Side-chain recognition between a minibinder and an ArsR family regulator

The target is an ArsR family transcriptional regulator from Planctomycetia, or possibly one domain of it. The site is a mostly helical surface where nonpolar side chains lie beside a loop and among charged residues.

Target sequence: MSADPEPAPPPQARIYEQLAGVGHALSNAHRLKMLNLLAHGEKTVGELAEATGQTTAAASANVRLLRNANLVTARKQGRTVHCRLTDEKVGELWLRLRDLGEVVLPEVRETMREEFDDAASISERELFEQIEGGGVTLLDLRPEEEYAAGHLPAARSVPFEVLGQSEPDLPRSGPLYVYCRGPFCARAVAGNRLLQKATRASQRLRFSVPEWRAAGLPVE

The starting design, a minibinder of 67 residues: SREDAIVAKRIAEIREEGLTENADIIYFAHRAFLKANGPDDDDEALFGWVRVLERVLDYFEAERAAQ

The two are predicted to dock like this:
Amino acid sequence: MSADPEPAPPPQARIYEQLAGVGHALSNAHRLKMLNLLAHGEKTVGELAEATGQTTAAASANVRLLRNANLVTARKQGRTVHCRLTDEKVGELWLRLRDLGEVVLPEVRETMREEFDDAASISERELFEQIEGGGVTLLDLRPEEEYAAGHLPAARSVPFEVLGQSEPDLPRSGPLYVYCRGPFCARAVAGNRLLQKATRASQRLRFSVPEWRAAGLPVE
Amino acid sequence: SREDAIVAKRIAEIREEGLTENADIIYFAHRAFLKANGPDDDDEALFGWVRVLERVLDYFEAERAAQ
């Protein structure tokens, strides 16, 4: 008597198995960094490798895992491959995962307090009201390509790489805010410190374009 | 220390360039850092570089105040 093949899992079990694949793709720090980077615009594998401190081979393998989970899609443009988030909901999932980590992970809270506690308390909607009222100066420290892909209303592009060049028409008073890629972006912390030395008091935002978009606010 | 040596070197270079304003000093030193290390997101290198630059700026600020 031969054994029958194992029957297919029930429909509900198959759904949970597919959802678990998404969870597996998220269970790696480099892949989470990649999702954060891609929330700011398309990038090549080489750009992801550089921004995450990985070899090109390691970055390619991690991109493949994200693609297999349908979190990232790619398109060819000539000889290069450009990666992007498959859907805006992937970016939203990342933001929710990050927020959950602050609630439930003591090490995340401690690191935020120790290294990233300089952020302004202003919310996205409060900032938008100030922008609408005028008199706010807002600097985007992200690479120019990310600014072009979408930025906060009225933000001026001042990439971290050119920080220290004073704009002749920068207002001398009123709130001055800076942002980069979110609440624990080292560039934003570093850039804010240097601006305070170079010009005048500035405040780092705890959010960037992905959070702004998720709040339903207009992106320029 | 190694950090002390880097700070001293940057001060000497800034003097040779004749730079006096913080914004010009920051731009010069930032460009020198990027040329040597490339544009990456290594947090430790970024914070270390910011620390060096803050010390350089404090030096020139103190020198100006003493005049």

Two binder helices face the site. From helix 2, H30 meets the target loop at F160 and E161, while N22 and I26 reach the target's K197 and A198. From helix 3, L46, F47, W49, V50, L53 and L57 lie along the target helix between A186 and K197. Each variant is compared with the parent, the best design up to that point. All structures and binding outcomes here are computed predictions, with no affinity measurement behind them.

The first variant carries N22→Q, lengthening a binder amide that hydrogen-bonds to the backbone of target K197. It is less likely to bind, by the model, and the parent stays. No reliable pose emerges, but the extra methylene may put the amide out of register with its partner.

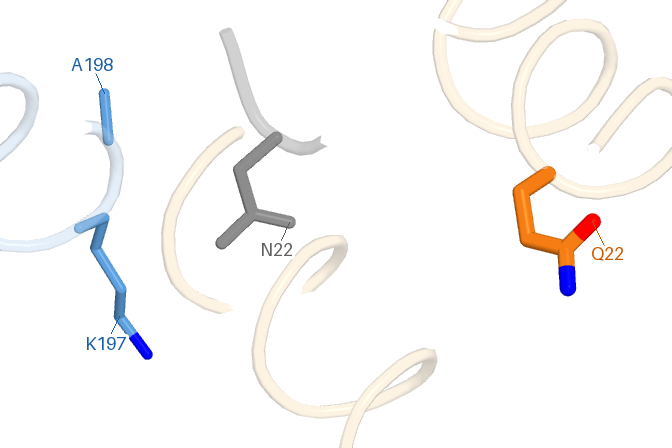
N22→Q laid onto the parent's pose near target K197 and A198, with the old side chain gray, the new one orange and target residues blue. In every panel, a dashed line is a polar contact in that particular model; only those that persist from model to model count as bonds in the text.

The next variant combines H30→Y, D43→E and F47→L. In the parent, H30 hydrogen-bonds to the backbone of target F160 and E161, D43 touches target A186, and F47 covers A186 and V189. The combination is inferior by the score and is dropped. The model cannot place it with confidence. Tyrosine may be too long for the histidine's hydrogen bonds, and leucine offers less surface than phenylalanine, but their effects cannot be separated.

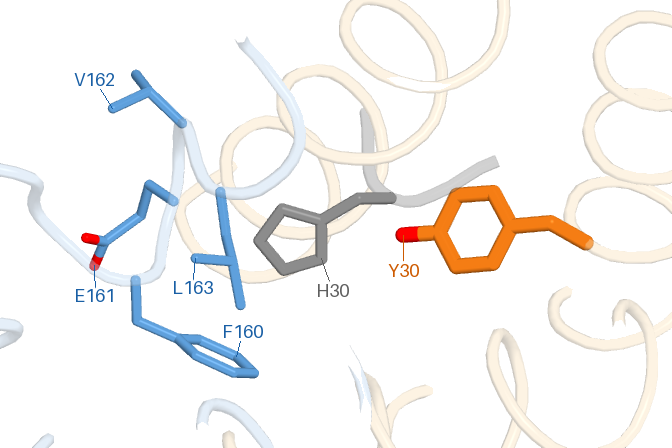
H30→Y laid onto the parent's pose, with target F160, E161, V162 and L163.

D43→N, made alone, removes the charge from the helix 3 residue resting on target A186. By the model, this variant is more likely to bind, and it becomes the parent. N43 makes no lasting contact with the target in this structure, so the contacts do not explain the gain.

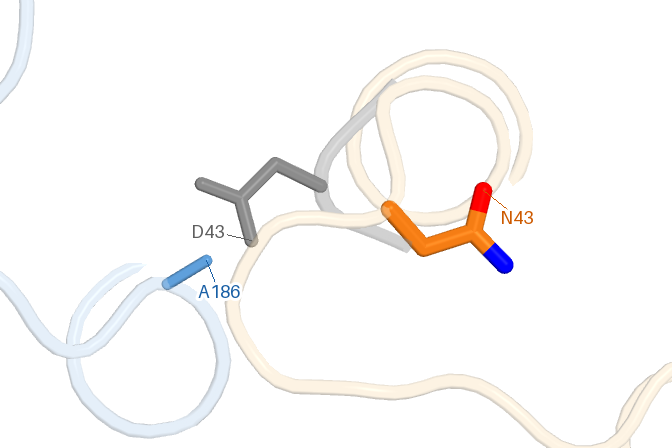
D43→N with target A186.

I26→A trims a helix 2 side chain that lies against target A198. The score is essentially unchanged, and the parent keeps isoleucine. Alanine still reaches A198, but the binder shifts. Its A23 now meets A198 too, its Y27 moves from target V162 and Q165 to L163 and L194, and its N22 loses the hydrogen bond to K197. These gains and losses may roughly cancel.

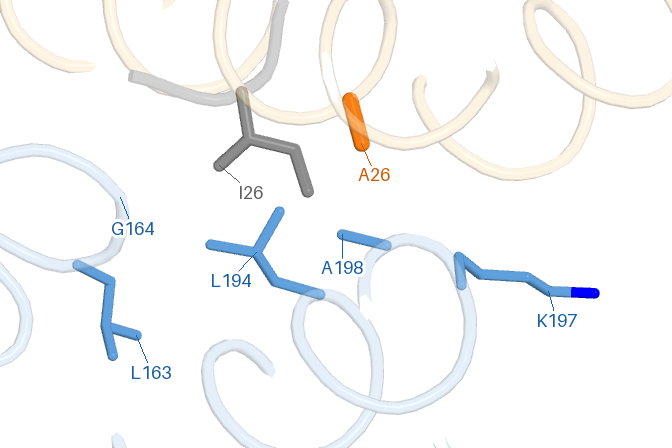
I26→A among target L163, G164, L194, K197 and A198.

Y27→E, D40→Y and L57→Y alter three separate parts of the binder. Y27 lies across target V162, G164 and Q165, the loop residue D40 touches target A51, and L57 leans on target K197. The variant is far inferior by the score and is set aside, with no dependable pose. Replacing an aromatic ring with a carboxylate near the target's acidic residues could be costly, though either new tyrosine may contribute.

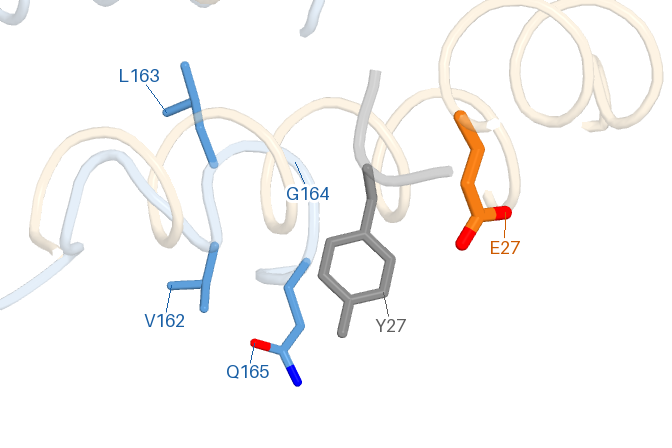
Y27→E laid onto the parent's pose, beside target V162 through Q165.

D40→T puts a small, neutral side chain at the loop position touching target A51. The model finds binding about as likely as before, and the parent is retained. T40 only grazes target R187, while binder F47 gains a contact with target F116. The aspartate's contact with A51 therefore seems to matter little.

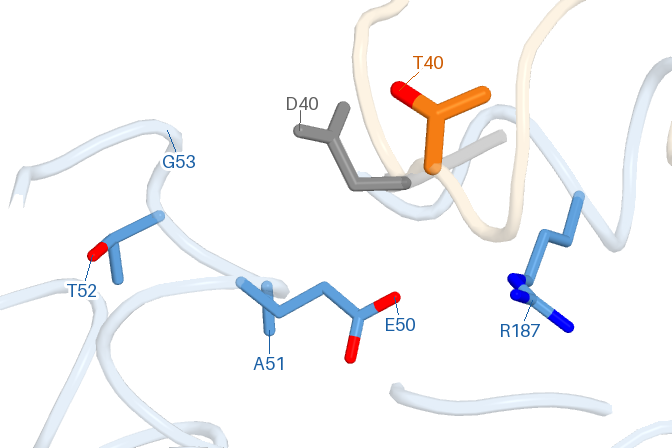
D40→T with target E50, A51, T52, G53 and R187.

Another variant joins A23→Q, Y27→L and F47→S. Binder A23 sits against target G164, Y27 spans V162, G164 and Q165, and F47 covers A186 and V189. Binding is much less likely, by the model, and none of the mutations is kept. The pose is uncertain. Losing two aromatic rings plausibly strips packing from both helices, although no single mutation can be blamed.

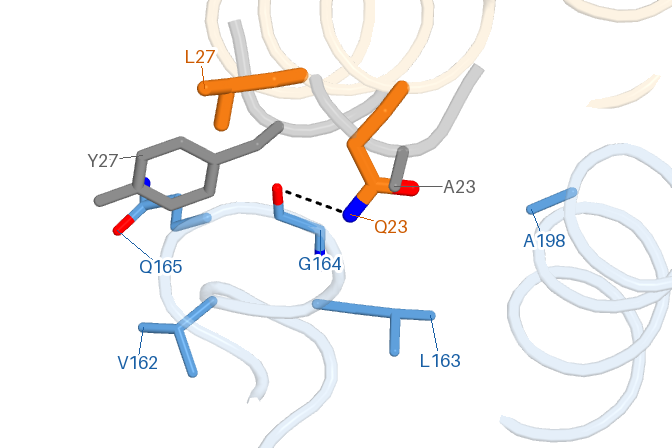
Y27→L and A23→Q with target V162 through Q165 and A198.

N22→Y, I26→V and D40→Y replace the binder residues that contact target K197, A198 and A51, respectively. The score rates this variant inferior, so the parent stands. Without a trustworthy pose the cause is unclear. Since alanine at 26 and threonine at 40 are tolerated, the bulky tyrosines are likelier suspects than the valine.

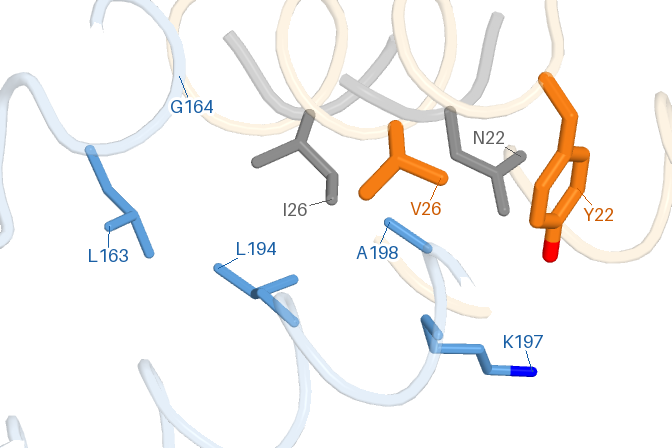
I26→V and N22→Y near target L194, K197 and A198.

A23→R, I26→A and D40→T come together at positions that touch target G164, A198 and A51, respectively. This variant is far superior by the score, and all three mutations pass into the new parent. R23 forms a salt bridge with target E167 and lies against A198. A26 only brushes target L194 and K197, as T40 does E161 and R187. The binder shifts, so that its Y27 leaves V162 and Q165 for target L163, E167 and L194, and its N22 gives up the hydrogen bond to K197. The alanine and threonine each changed little alone, which suggests a role for the new charge pair. Arginine is not tested alone, however, and may depend on the room that A26 leaves.

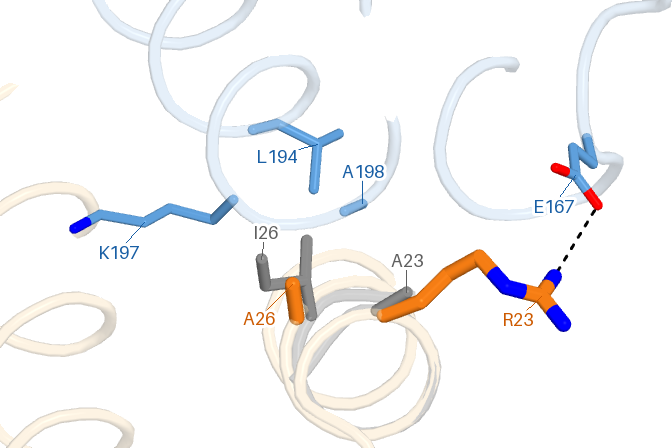
A23→R and I26→A, with the earlier binder laid onto the new pose, near target E167, L194, K197 and A198.

W49→F reduces the helix 3 ring that sits on target F160, A190 and L194. The model judges the variant more likely to bind, and it becomes the parent. F49 keeps all three contacts, and binder L53 gains one with L194. Binder H30 and R31 lose touch with target G164, and R23 packs less closely on E167. The smaller ring probably fits this nonpolar patch better and lets L53 settle beside it.

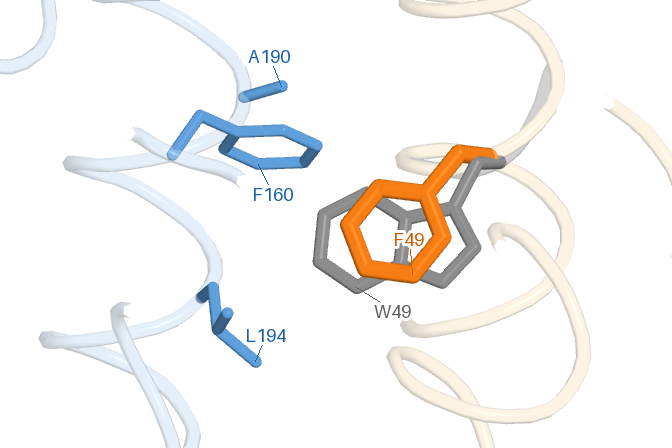
W49→F against target F160, A190 and L194.

N43→D restores the starting aspartate at a position that, in this parent, touches target A186. The two designs are about level by the score, and asparagine stays. D43 keeps that contact and adds a salt bridge to target K33, while binder F47 loses contact with target E115. The earlier preference for asparagine appears to depend on the surrounding interface.

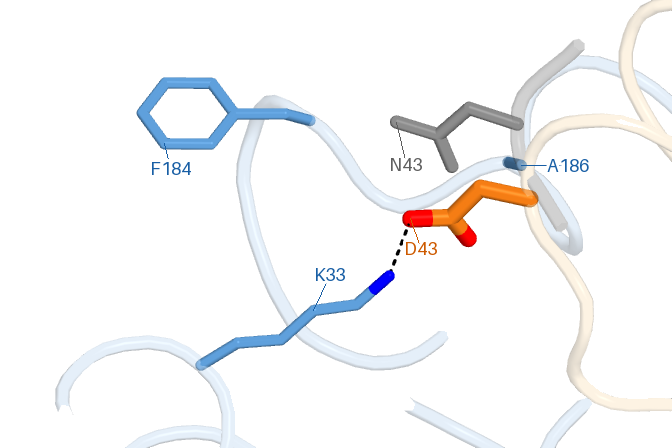
N43→D with target K33, F184 and A186.

F49→M exchanges the ring on target F160, A190 and L194 for a flexible chain. The result is inferior by the score, and phenylalanine remains. Methionine reaches F160 and A190 but misses L194. Of the three side chains tried here, phenylalanine seems broad enough to span the patch without the bulk of tryptophan.

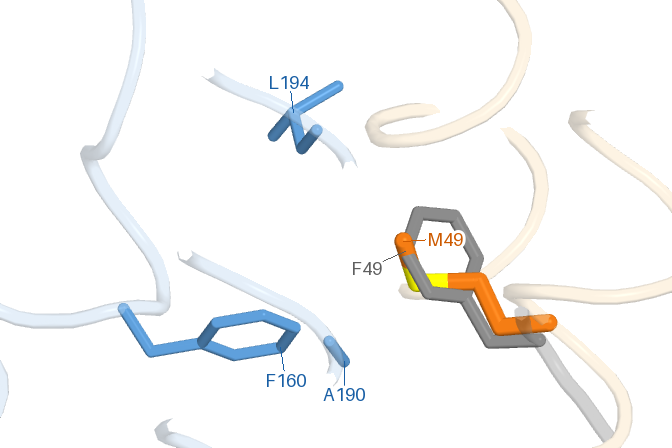
F49→M with target F160, A190 and L194.

L34→I moves the branch point of a helix 2 side chain resting on target E161. By the model, the likelihood of binding hardly moves, and the parent keeps leucine. I34 holds E161 and also touches F160, so either isomer appears to serve.

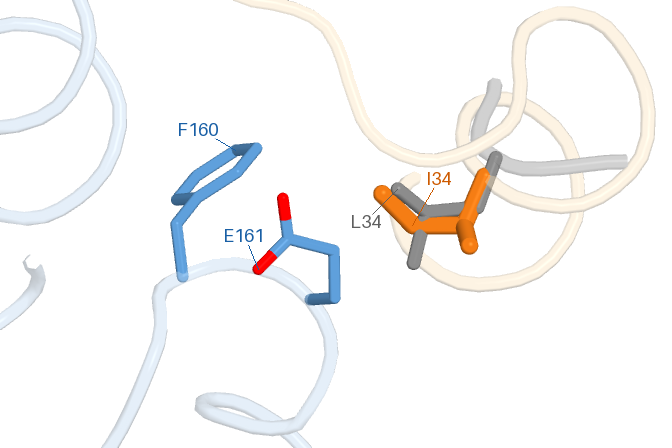
L34→I beside target F160 and E161.

Y27→R, H30→M and L53→Y change three binder residues that all touch target L194. Y27 also covers target G164, E167 and A198, while H30 lies against F160 and E161 and hydrogen-bonds to the F160 backbone. The variant is far less likely to bind, by the model, and is discarded. R27 makes only glancing contacts, and M30 touches F160 and G164 without the hydrogen bond. Y53 bonds to the L194 backbone and binder D58 pairs with target K197, but binder F49 loses F160 and A190. The added polar contacts apparently cannot make up for the disrupted center of the interface, though each mutation's share is unknown.

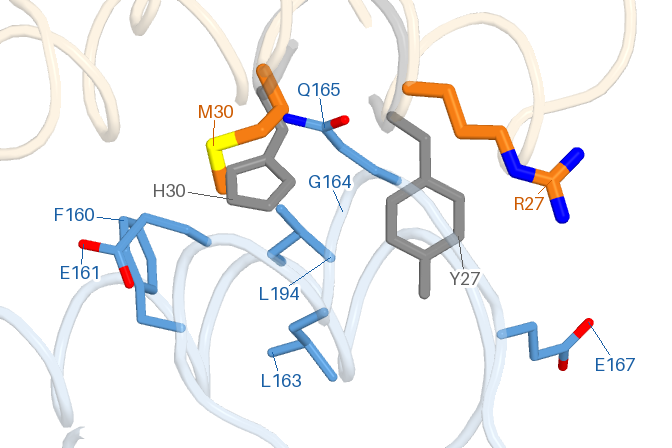
Y27→R and H30→M among target F160, E161, G164, Q165, E167 and L194.

H30→A removes only the imidazole ring that bonds to the target's F160 backbone and touches F160, E161 and L194. By the score this variant is far inferior, and histidine is kept. No convincing pose results, but the single mutation shows that the prediction depends on H30. Its pairing of a compact ring with a hydrogen-bonding nitrogen is the likely reason, consistent with the variants containing tyrosine or methionine there.

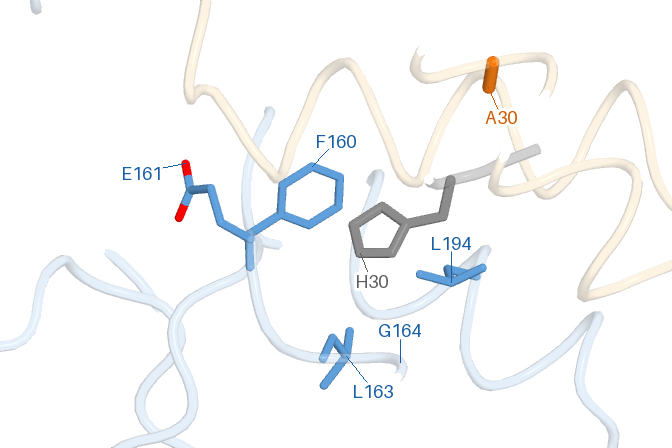
H30→A laid onto the parent's pose, with target F160, E161, L163, G164 and L194.

The best design overall carries A23→R, I26→A, D40→T, D43→N and W49→F. It is far more likely to bind than the start, by the model, and its interface is predicted with confidence.

Final sequence: SREDAIVAKRIAEIREEGLTENRDIAYFAHRAFLKANGPTDDNEALFGFVRVLERVLDYFEAERAAQ

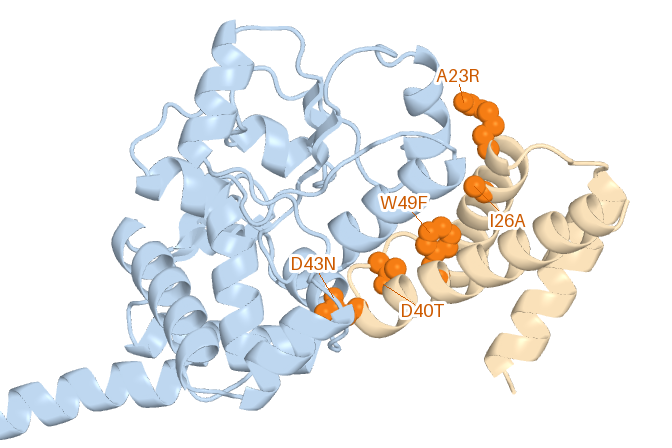
The whole final complex, with the target pale blue, the binder pale orange and side chains that differ from the start as orange spheres.

The predictions favor a binder that covers the target's F160, A190 and L194 with well-fitted nonpolar side chains and hydrogen-bonds to the neighboring loop backbone. The clearest preferences are histidine at binder position 30 and phenylalanine, over tryptophan or methionine, at 49. Binder L46, F47, V50, L53 and L57 extend the packing along the target helix. Aromatic rings at 27 and 47 seem worth keeping, although that evidence comes only from combined mutations. Arginine at 23, facing target E167, is favored in company with alanine at 26 and threonine at 40. The final model also pairs binder D41 with target R181 and R187, and binder E54 with target R193, though no variant tests these salt bridges.

Binder positions 34, 40 and, in the final setting, 43 accept modest substitutions. The predictions argue against replacing H30 and, in the starting pose, against lengthening N22. Less directly, they disfavor a charge at 27 and added tyrosines at 22, 40, 53 or 57. They also give little reason to value an extra contact for its own sake, especially when it comes at the expense of packing around target F160 and L194.